# Reading the interface of a minibinder and a DUF4440 protein

The surface we are looking at brings together an acidic loop, a second loop carrying a tryptophan, and the last strand of the chain. It belongs to a DUF4440 domain-containing protein from Longimicrobium terrae, and a 76-residue helical minibinder covers it.

Target sequence: MWLSISGVVSAMSLLGATKSWAAAAVLSAFAPIAAGAQSTPDQAQVIGVAVQHLTQIFRRDDRMPEGTLRFDPRRLVSQMIAHPADTGRIQAWEPGPARPPAEVQAVLAAIGAEPGMFEDDHVCATESPRSCTLRTSSAIFATTDPEIDGDSARVNVTAWWRSRWQKQPVQFGRFLVVLTRCPDGVWRVASSRTDYIT

Starting binder: MFEKVYEEMLEKKEKVSKKAGKPARKLMNQLVFRYEYLLSELKKGDTKEIRERLNNLIEEFKEVLKNIEEDEGIDL

Here is the predicted structure of the unmutated complex.
Amino acid sequence: MWLSISGVVSAMSLLGATKSWAAAAVLSAFAPIAAGAQSTPDQAQVIGVAVQHLTQIFRRDDRMPEGTLRFDPRRLVSQMIAHPADTGRIQAWEPGPARPPAEVQAVLAAIGAEPGMFEDDHVCATESPRSCTLRTSSAIFATTDPEIDGDSARVNVTAWWRSRWQKQPVQFGRFLVVLTRCPDGVWRVASSRTDYIT
Amino acid sequence: MFEKVYEEMLEKKEKVSKKAGKPARKLMNQLVFRYEYLLSELKKGDTKEIRERLNNLIEEFKEVLKNIEEDEGIDL
């Protein structure tokens, strides 16, 4: 179980009737207006559901530290940028304005978070470079823009979390969340995986 | 060898859960999560980098236990 990619990967979750049926329904959803229609409502729902999924896993596994949950409203670039040894400063943000308010609010509502930029809470003591921490945050989440293609979506999520007693007191992970729009029009998580952890 | 260390980590996690407070327990769960990730990566491709990360995490685990003992005045 804790080896999430071992041979217990459920092919049934990937080949379920709803996924196959949703793929068939997608043919009708590819009407001429669909190409530019992955706008704010779908993006907001997808991001909110993706981040909620990860916070539920952290809570289920009793890994959520004490403190405020925060969501950084900026957009992560879609590529992993940092060498694994670079902590706390390795994410690059897409240039331009922050996310639309609807997308931010979806995450805040889904997980009970406050908005906040990583750099405003991640502080280091000048006399000790290993003394970085999240001052008040339990964890800070940020995402790339979703890649939405019909009834399928992918969101990369980064989480930073406080880790007391360690030399690197802020840890991070990158996760891929895959979602499907079900026949009822609601986006749900199909799978997720860990792509990297410090 | 890394599987044996994993079993030891789980035993220490249980000890921390019984003797220490919530922050220490949650940290142990985080460390176990990180170790499990690296074991999974090792099984996909046994590389020098993954082995180094596993060894570094083992040393970090030992240091964390020592720091918890000191801060909470307990014996683990």

The binder's second helix runs from target D62 in the acidic loop, past W165 in the tryptophan loop, to T194 through I197 on the strand. Its third helix meets the tryptophan loop and the strand as well.

All the structures and binding effects here are predicted by computation, and none is measured. We compare each variant with the template, meaning the best design so far. Edits are always in the binder, and I mark the target's residues as such.

## 1. E60I + I68T

We begin on the third helix with E60I + I68T, and the calculation strongly disfavors the pair. In the template, E60 hydrogen bonds to target Q166 and I68 rests against target W165. Isoleucine's side chain cannot make that bond, and threonine offers the ring less nonpolar surface. Either loss could matter, but the variant has no reliable pose to inspect.

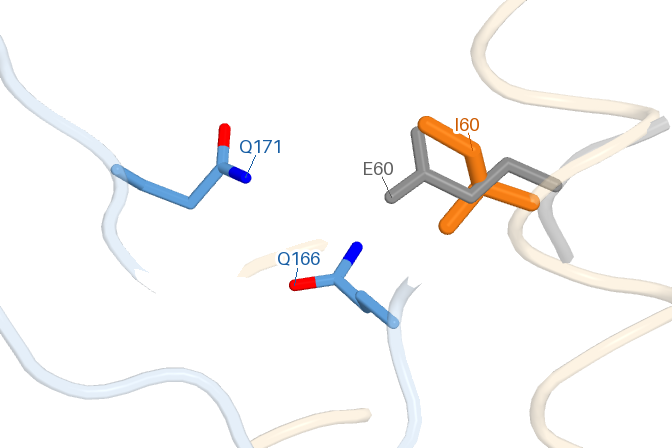
E60I, laid onto the template's pose near target Q166 and Q171, with the old side chain gray, the new one orange and target residues blue. The close-ups each come from a single predicted structure, whose polar contacts are dashed; the discussion ignores those that don't recur across predictions.

## 2. R34L + E36F

With R34L + E36F, on the second helix, the modelled interaction gets much weaker. R34 lies against target I197 and hydrogen bonds to the backbone of target T198, while E36 has no lasting contact. Again, no trustworthy pose emerges. Leucine lacks arginine's reach and polar tip, which makes it a plausible culprit, though we cannot clear the phenylalanine.

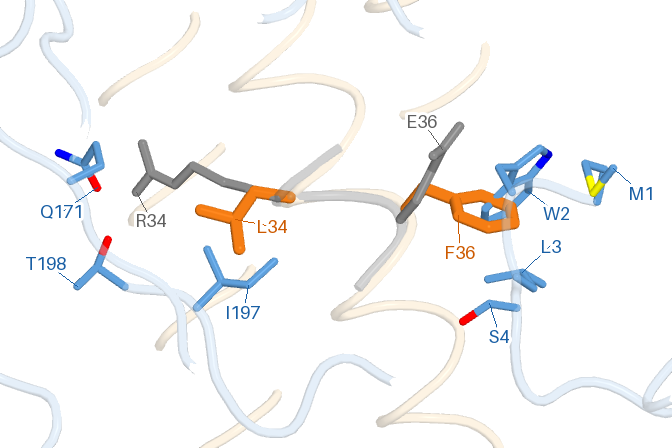
R34L + E36F, laid onto the template's pose, with target residues including Q171, I197 and T198.

## 3. F33L + I68M

The variant F33L + I68M is inferior by the score. At position 33, leucine keeps phenylalanine's contacts with target R63 and I197 and adds target F172. Methionine at 68 still touches target W165. Further along, however, Y37 loses target T194 and R53 stops packing against target Y196. A looser fit along the strand may outweigh the contacts gained.

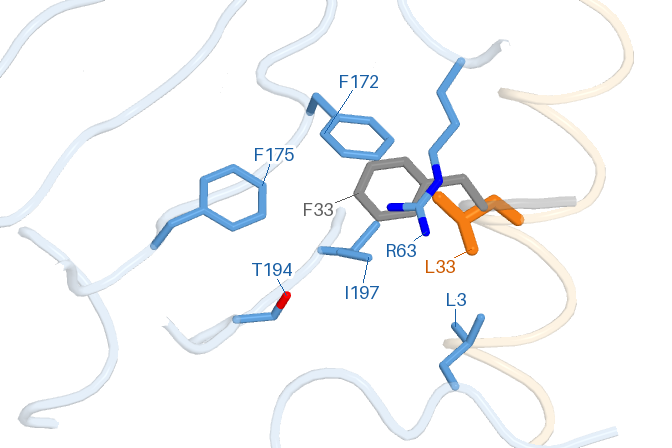
F33L among target residues including R63, F172, F175 and I197.

## 4. R25L + Y37L

Next comes R25L + Y37L, which is predicted to weaken binding. Position 25 gives up its salt bridge to target D62. At 37, leucine still reaches target T194 and I197, but loses tyrosine's contact with target Y196 and its hydrogen bond to the backbone of target D195. Both edits remove polar interactions, so the blame may be shared.

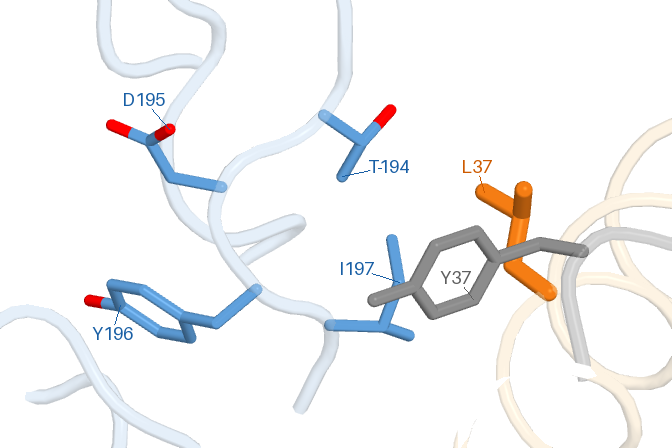
Y37L beside target T194, D195, Y196 and I197.

## 5. S40V + D71N

S40V + D71N leaves the score essentially level, and we keep the template. Neither serine nor valine at 40 holds on to the target. D71 hydrogen bonds to target W165, whereas asparagine only grazes it. Perhaps that bond is dispensable, or perhaps new packing of K22 and K26 against target E66 compensates.

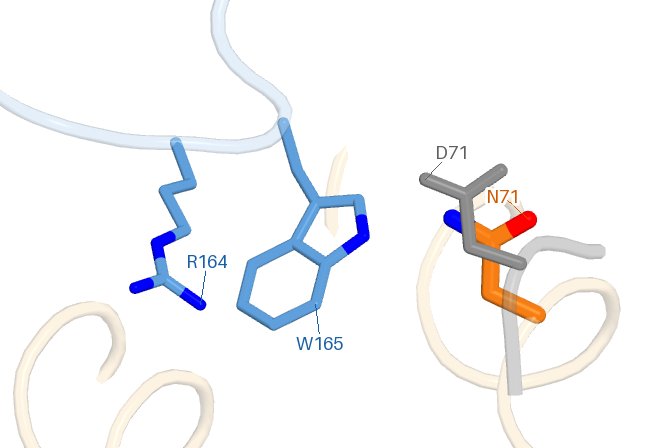
D71N near target R164 and W165.

## 6. Y6L + N67F

For Y6L + N67F, the modelled interaction is about as strong as before, so the template stands. Position 6, on the first helix, makes no persistent target contact. At 67, a hydrogen bond to the backbone of target W165 goes, and phenylalanine lies against that residue and target K167. It looks like an even trade of polar bonding for packing.

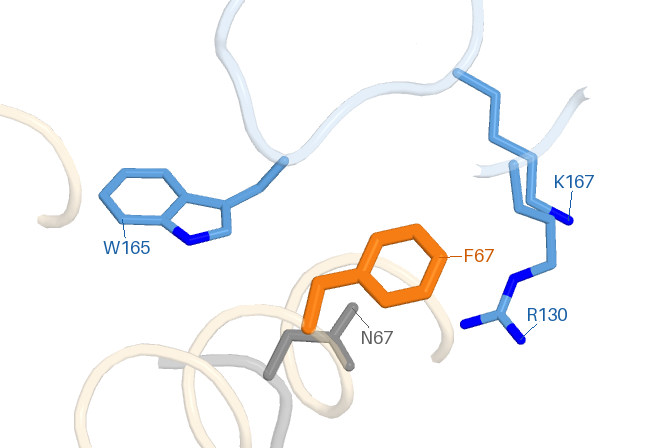
N67F with target R130, W165 and K167.

## 7. K26R + K48E

With K26R + K48E, the modelled interface improves greatly, and this variant becomes the template. K26 forms a salt bridge with target D62 and a hydrogen bond to the backbone of target M64. Arginine gives up the backbone bond but bridges both D62 and E66 of the target, as its broad, charged tip allows. Position 48, on the third helix, has no stable contact either way, yet its charge reversal could contribute indirectly.

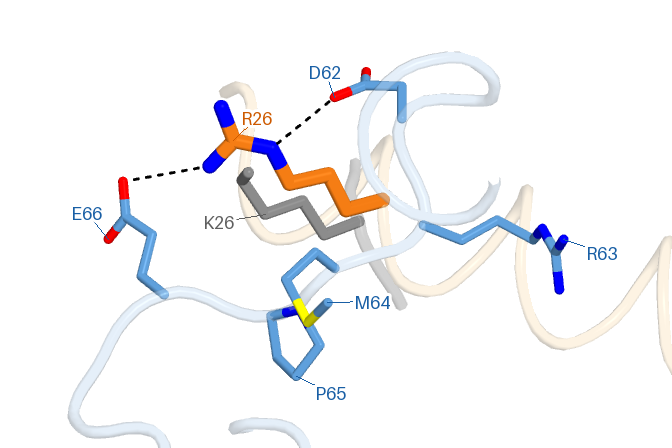
K26R beside the target loop from D62 to E66.

## 8. R26K + L27A

Now take R26K + L27A, which is superior by the score and becomes our template, carrying E48 along. The restored lysine packs against target D62 and M64, regains the M64 backbone bond, and keeps a salt bridge to target E66. So arginine is not required here.

Alanine at 27 still touches target W165 but no longer target Q166, which now hydrogen bonds to R34 and packs against E60 in place of bonding to it. N67 and D71 also lose polar links to that loop. My inference is that a smaller side chain lets the loop settle differently, although these edits are not tested separately.

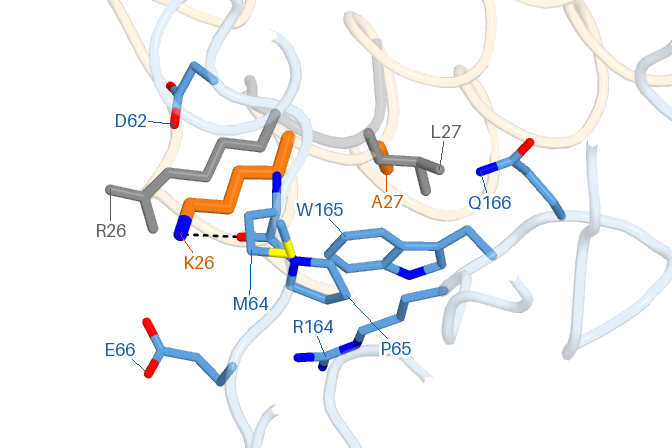
R26K + L27A with target residues including D62, M64, E66, W165 and Q166.

## 9. F33L + N67I

F33L + N67I is heavily disfavored by the calculation. In this template, F33 nestles among target F58, R63, W161, F175 and I197, and N67 touches target W165. The variant cannot be placed with confidence. Both variants containing F33L fall behind, suggesting that this largely aromatic pocket prefers a ring, but each carries another edit.

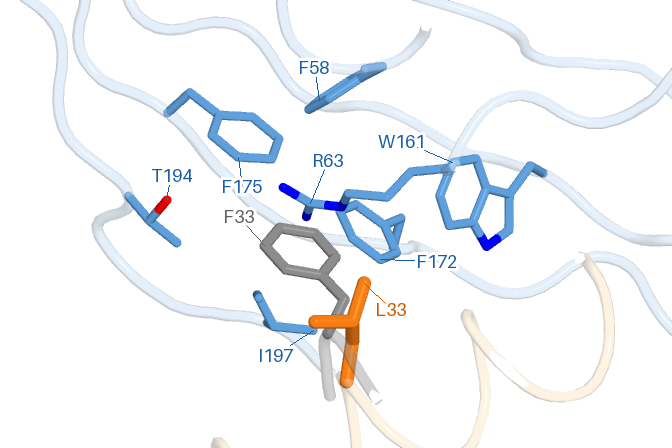
F33L among target residues including F58, R63, W161, F175 and I197.

## 10. A27E + Y37R

Under A27E + Y37R, the modelled interface deteriorates sharply. Glutamate at 27 keeps target W165, adds target W161 and hydrogen bonds to target S163. Arginine at 37 retains only target I197, where tyrosine spans T194 through I197. Losing that flat cover over the strand may be costly, as may placing a charge between tryptophans.

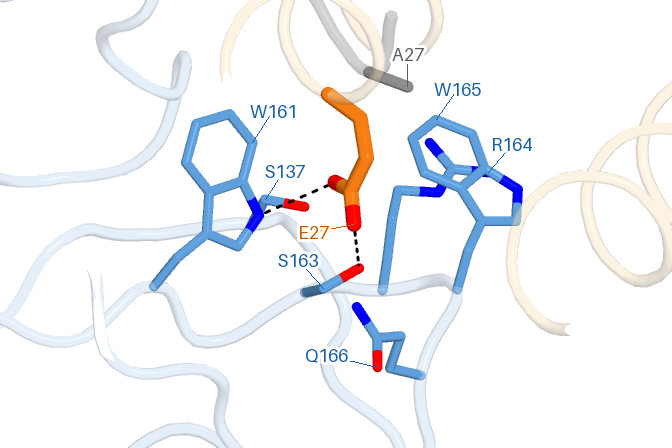
A27E with target residues including W161, S163 and W165.

## 11. R34T + E60Q

R34T + E60Q is predicted to weaken binding substantially. R34 hydrogen bonds to target Q166 and the T198 backbone while packing on target Q171 and I197, but threonine scarcely reaches I197. Glutamine at 60 bonds to target Q166 yet loses glutamate's contacts with target K167. The binder shifts, and F33 comes away from target I197. The long arginine may well help hold the helix in position.

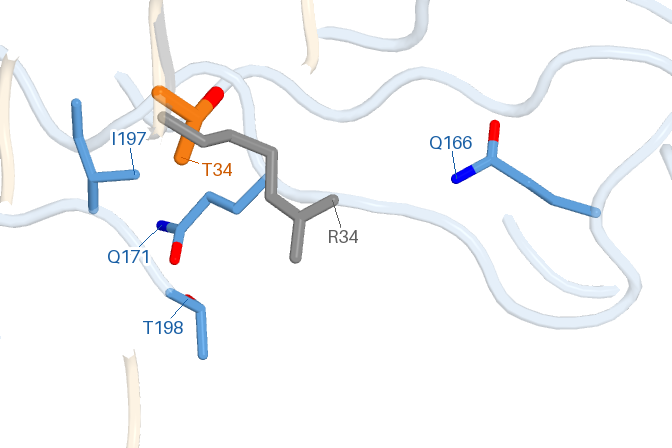
R34T with target Q166, Q171, I197 and T198.

## 12. A24I + A27M

By the score, A24I + A27M is far inferior. Both larger side chains still touch target W165, and methionine also reaches target Q166, but P23 loses its contact with the tryptophan. Added bulk probably disturbs how the ring sits against the helix, even though both replacements are nonpolar.

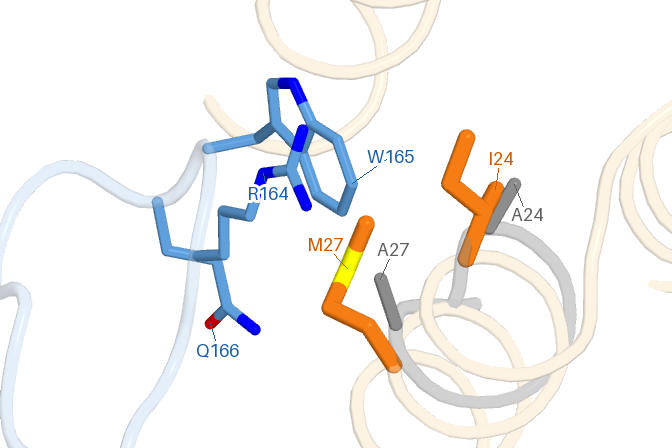
A24I + A27M with target R164, W165 and Q166.

## 13. E7K + Q30E

The modelled interaction gets considerably weaker with E7K + Q30E. Position 7 stays out of steady contact. Q30 hydrogen bonds to target Q166 and to the backbones of target R63 and R162. Glutamate exchanges these for a salt bridge to target R63 and a bond to target W161. An amide can both donate and accept hydrogen bonds, while a carboxylate only accepts, which may be why the exchange does not pay.

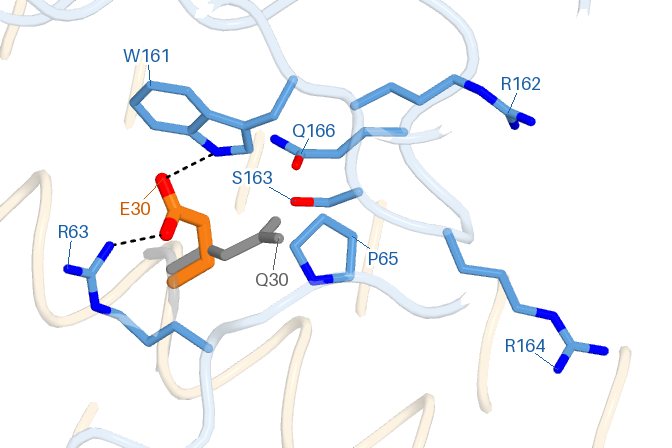
Q30E with target residues including R63, W161, R162 and Q166.

## 14. P23D + R53A

The calculation disfavors P23D + R53A by a wide margin. Aspartate keeps proline's contact with target W165 and adds hydrogen bonds to target S137 and the E66 backbone. Alanine at 53 abandons arginine's packing on target Y196 and its bond to the I197 backbone, and R34 loses target Q166. Releasing the strand is a likely cost, though an acid beside target E66 could hurt too.

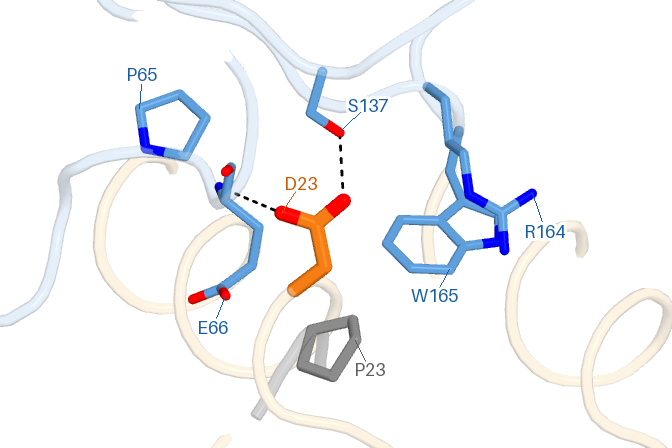
P23D with target residues including E66, S137 and W165.

## 15. K26A + E60L

K26A + E60L brings a large drop in predicted binding. Alanine at 26 touches only target R63, giving up lysine's hold on target D62, M64 and E66. Leucine at 60 still packs on target Q166 but loses target K167, and the bond from R34 to target Q166 disappears. Both loops lose a charged partner, and either loss might explain the result.

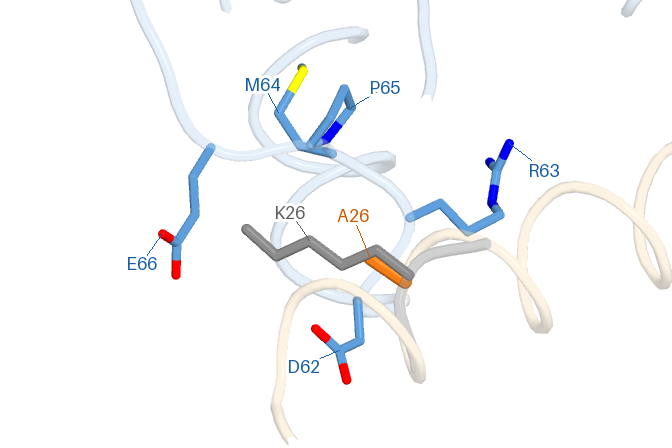
K26A beside the target loop from D62 to E66.

## What this target wants

The best design is variant 8. It differs from the start only by L27A + K48E, is far superior by the score, and has a confidently predicted interface.

Final binder: MFEKVYEEMLEKKEKVSKKAGKPARKAMNQLVFRYEYLLSELKKGDTEEIRERLNNLIEEFKEVLKNIEEDEGIDL

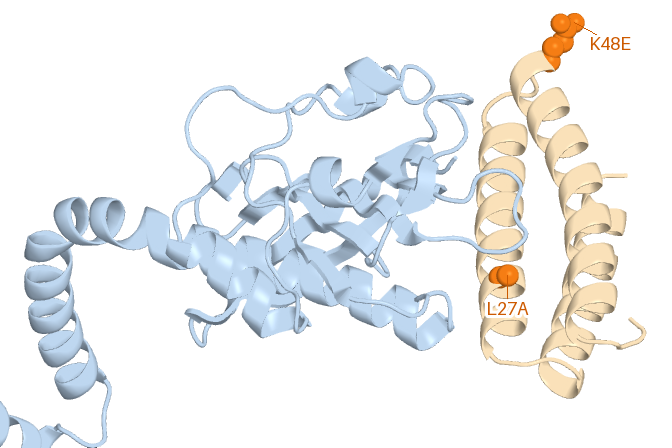
The final complex, with the target pale blue, the binder pale orange and the side chains that differ from the start shown as orange spheres.

Because the edits come in pairs, each preference is an inference. The predictions favor a positive side chain at binder position 26, with R25 beside it, facing the acidic loop. Around target W165 they favor compact residues, P23, A24 and A27, backed by V64 and I68. In the middle they favor an amide at 30 and an aromatic ring at 33. Along the strand they favor tyrosine at 37 and long arginines at 34 and 53, while E60 meets target Q166 and K167. E48 comes with the best design, though no contact explains its role.

Positions 67 and 71 show some tolerance, at least in the starting design. What the predictions discourage is crowding the start of the second helix, putting acids at 23, 27 or 30, and trading side chains that bond to the target's backbone for shorter or nonpolar ones at 26, 34, 53 and 60.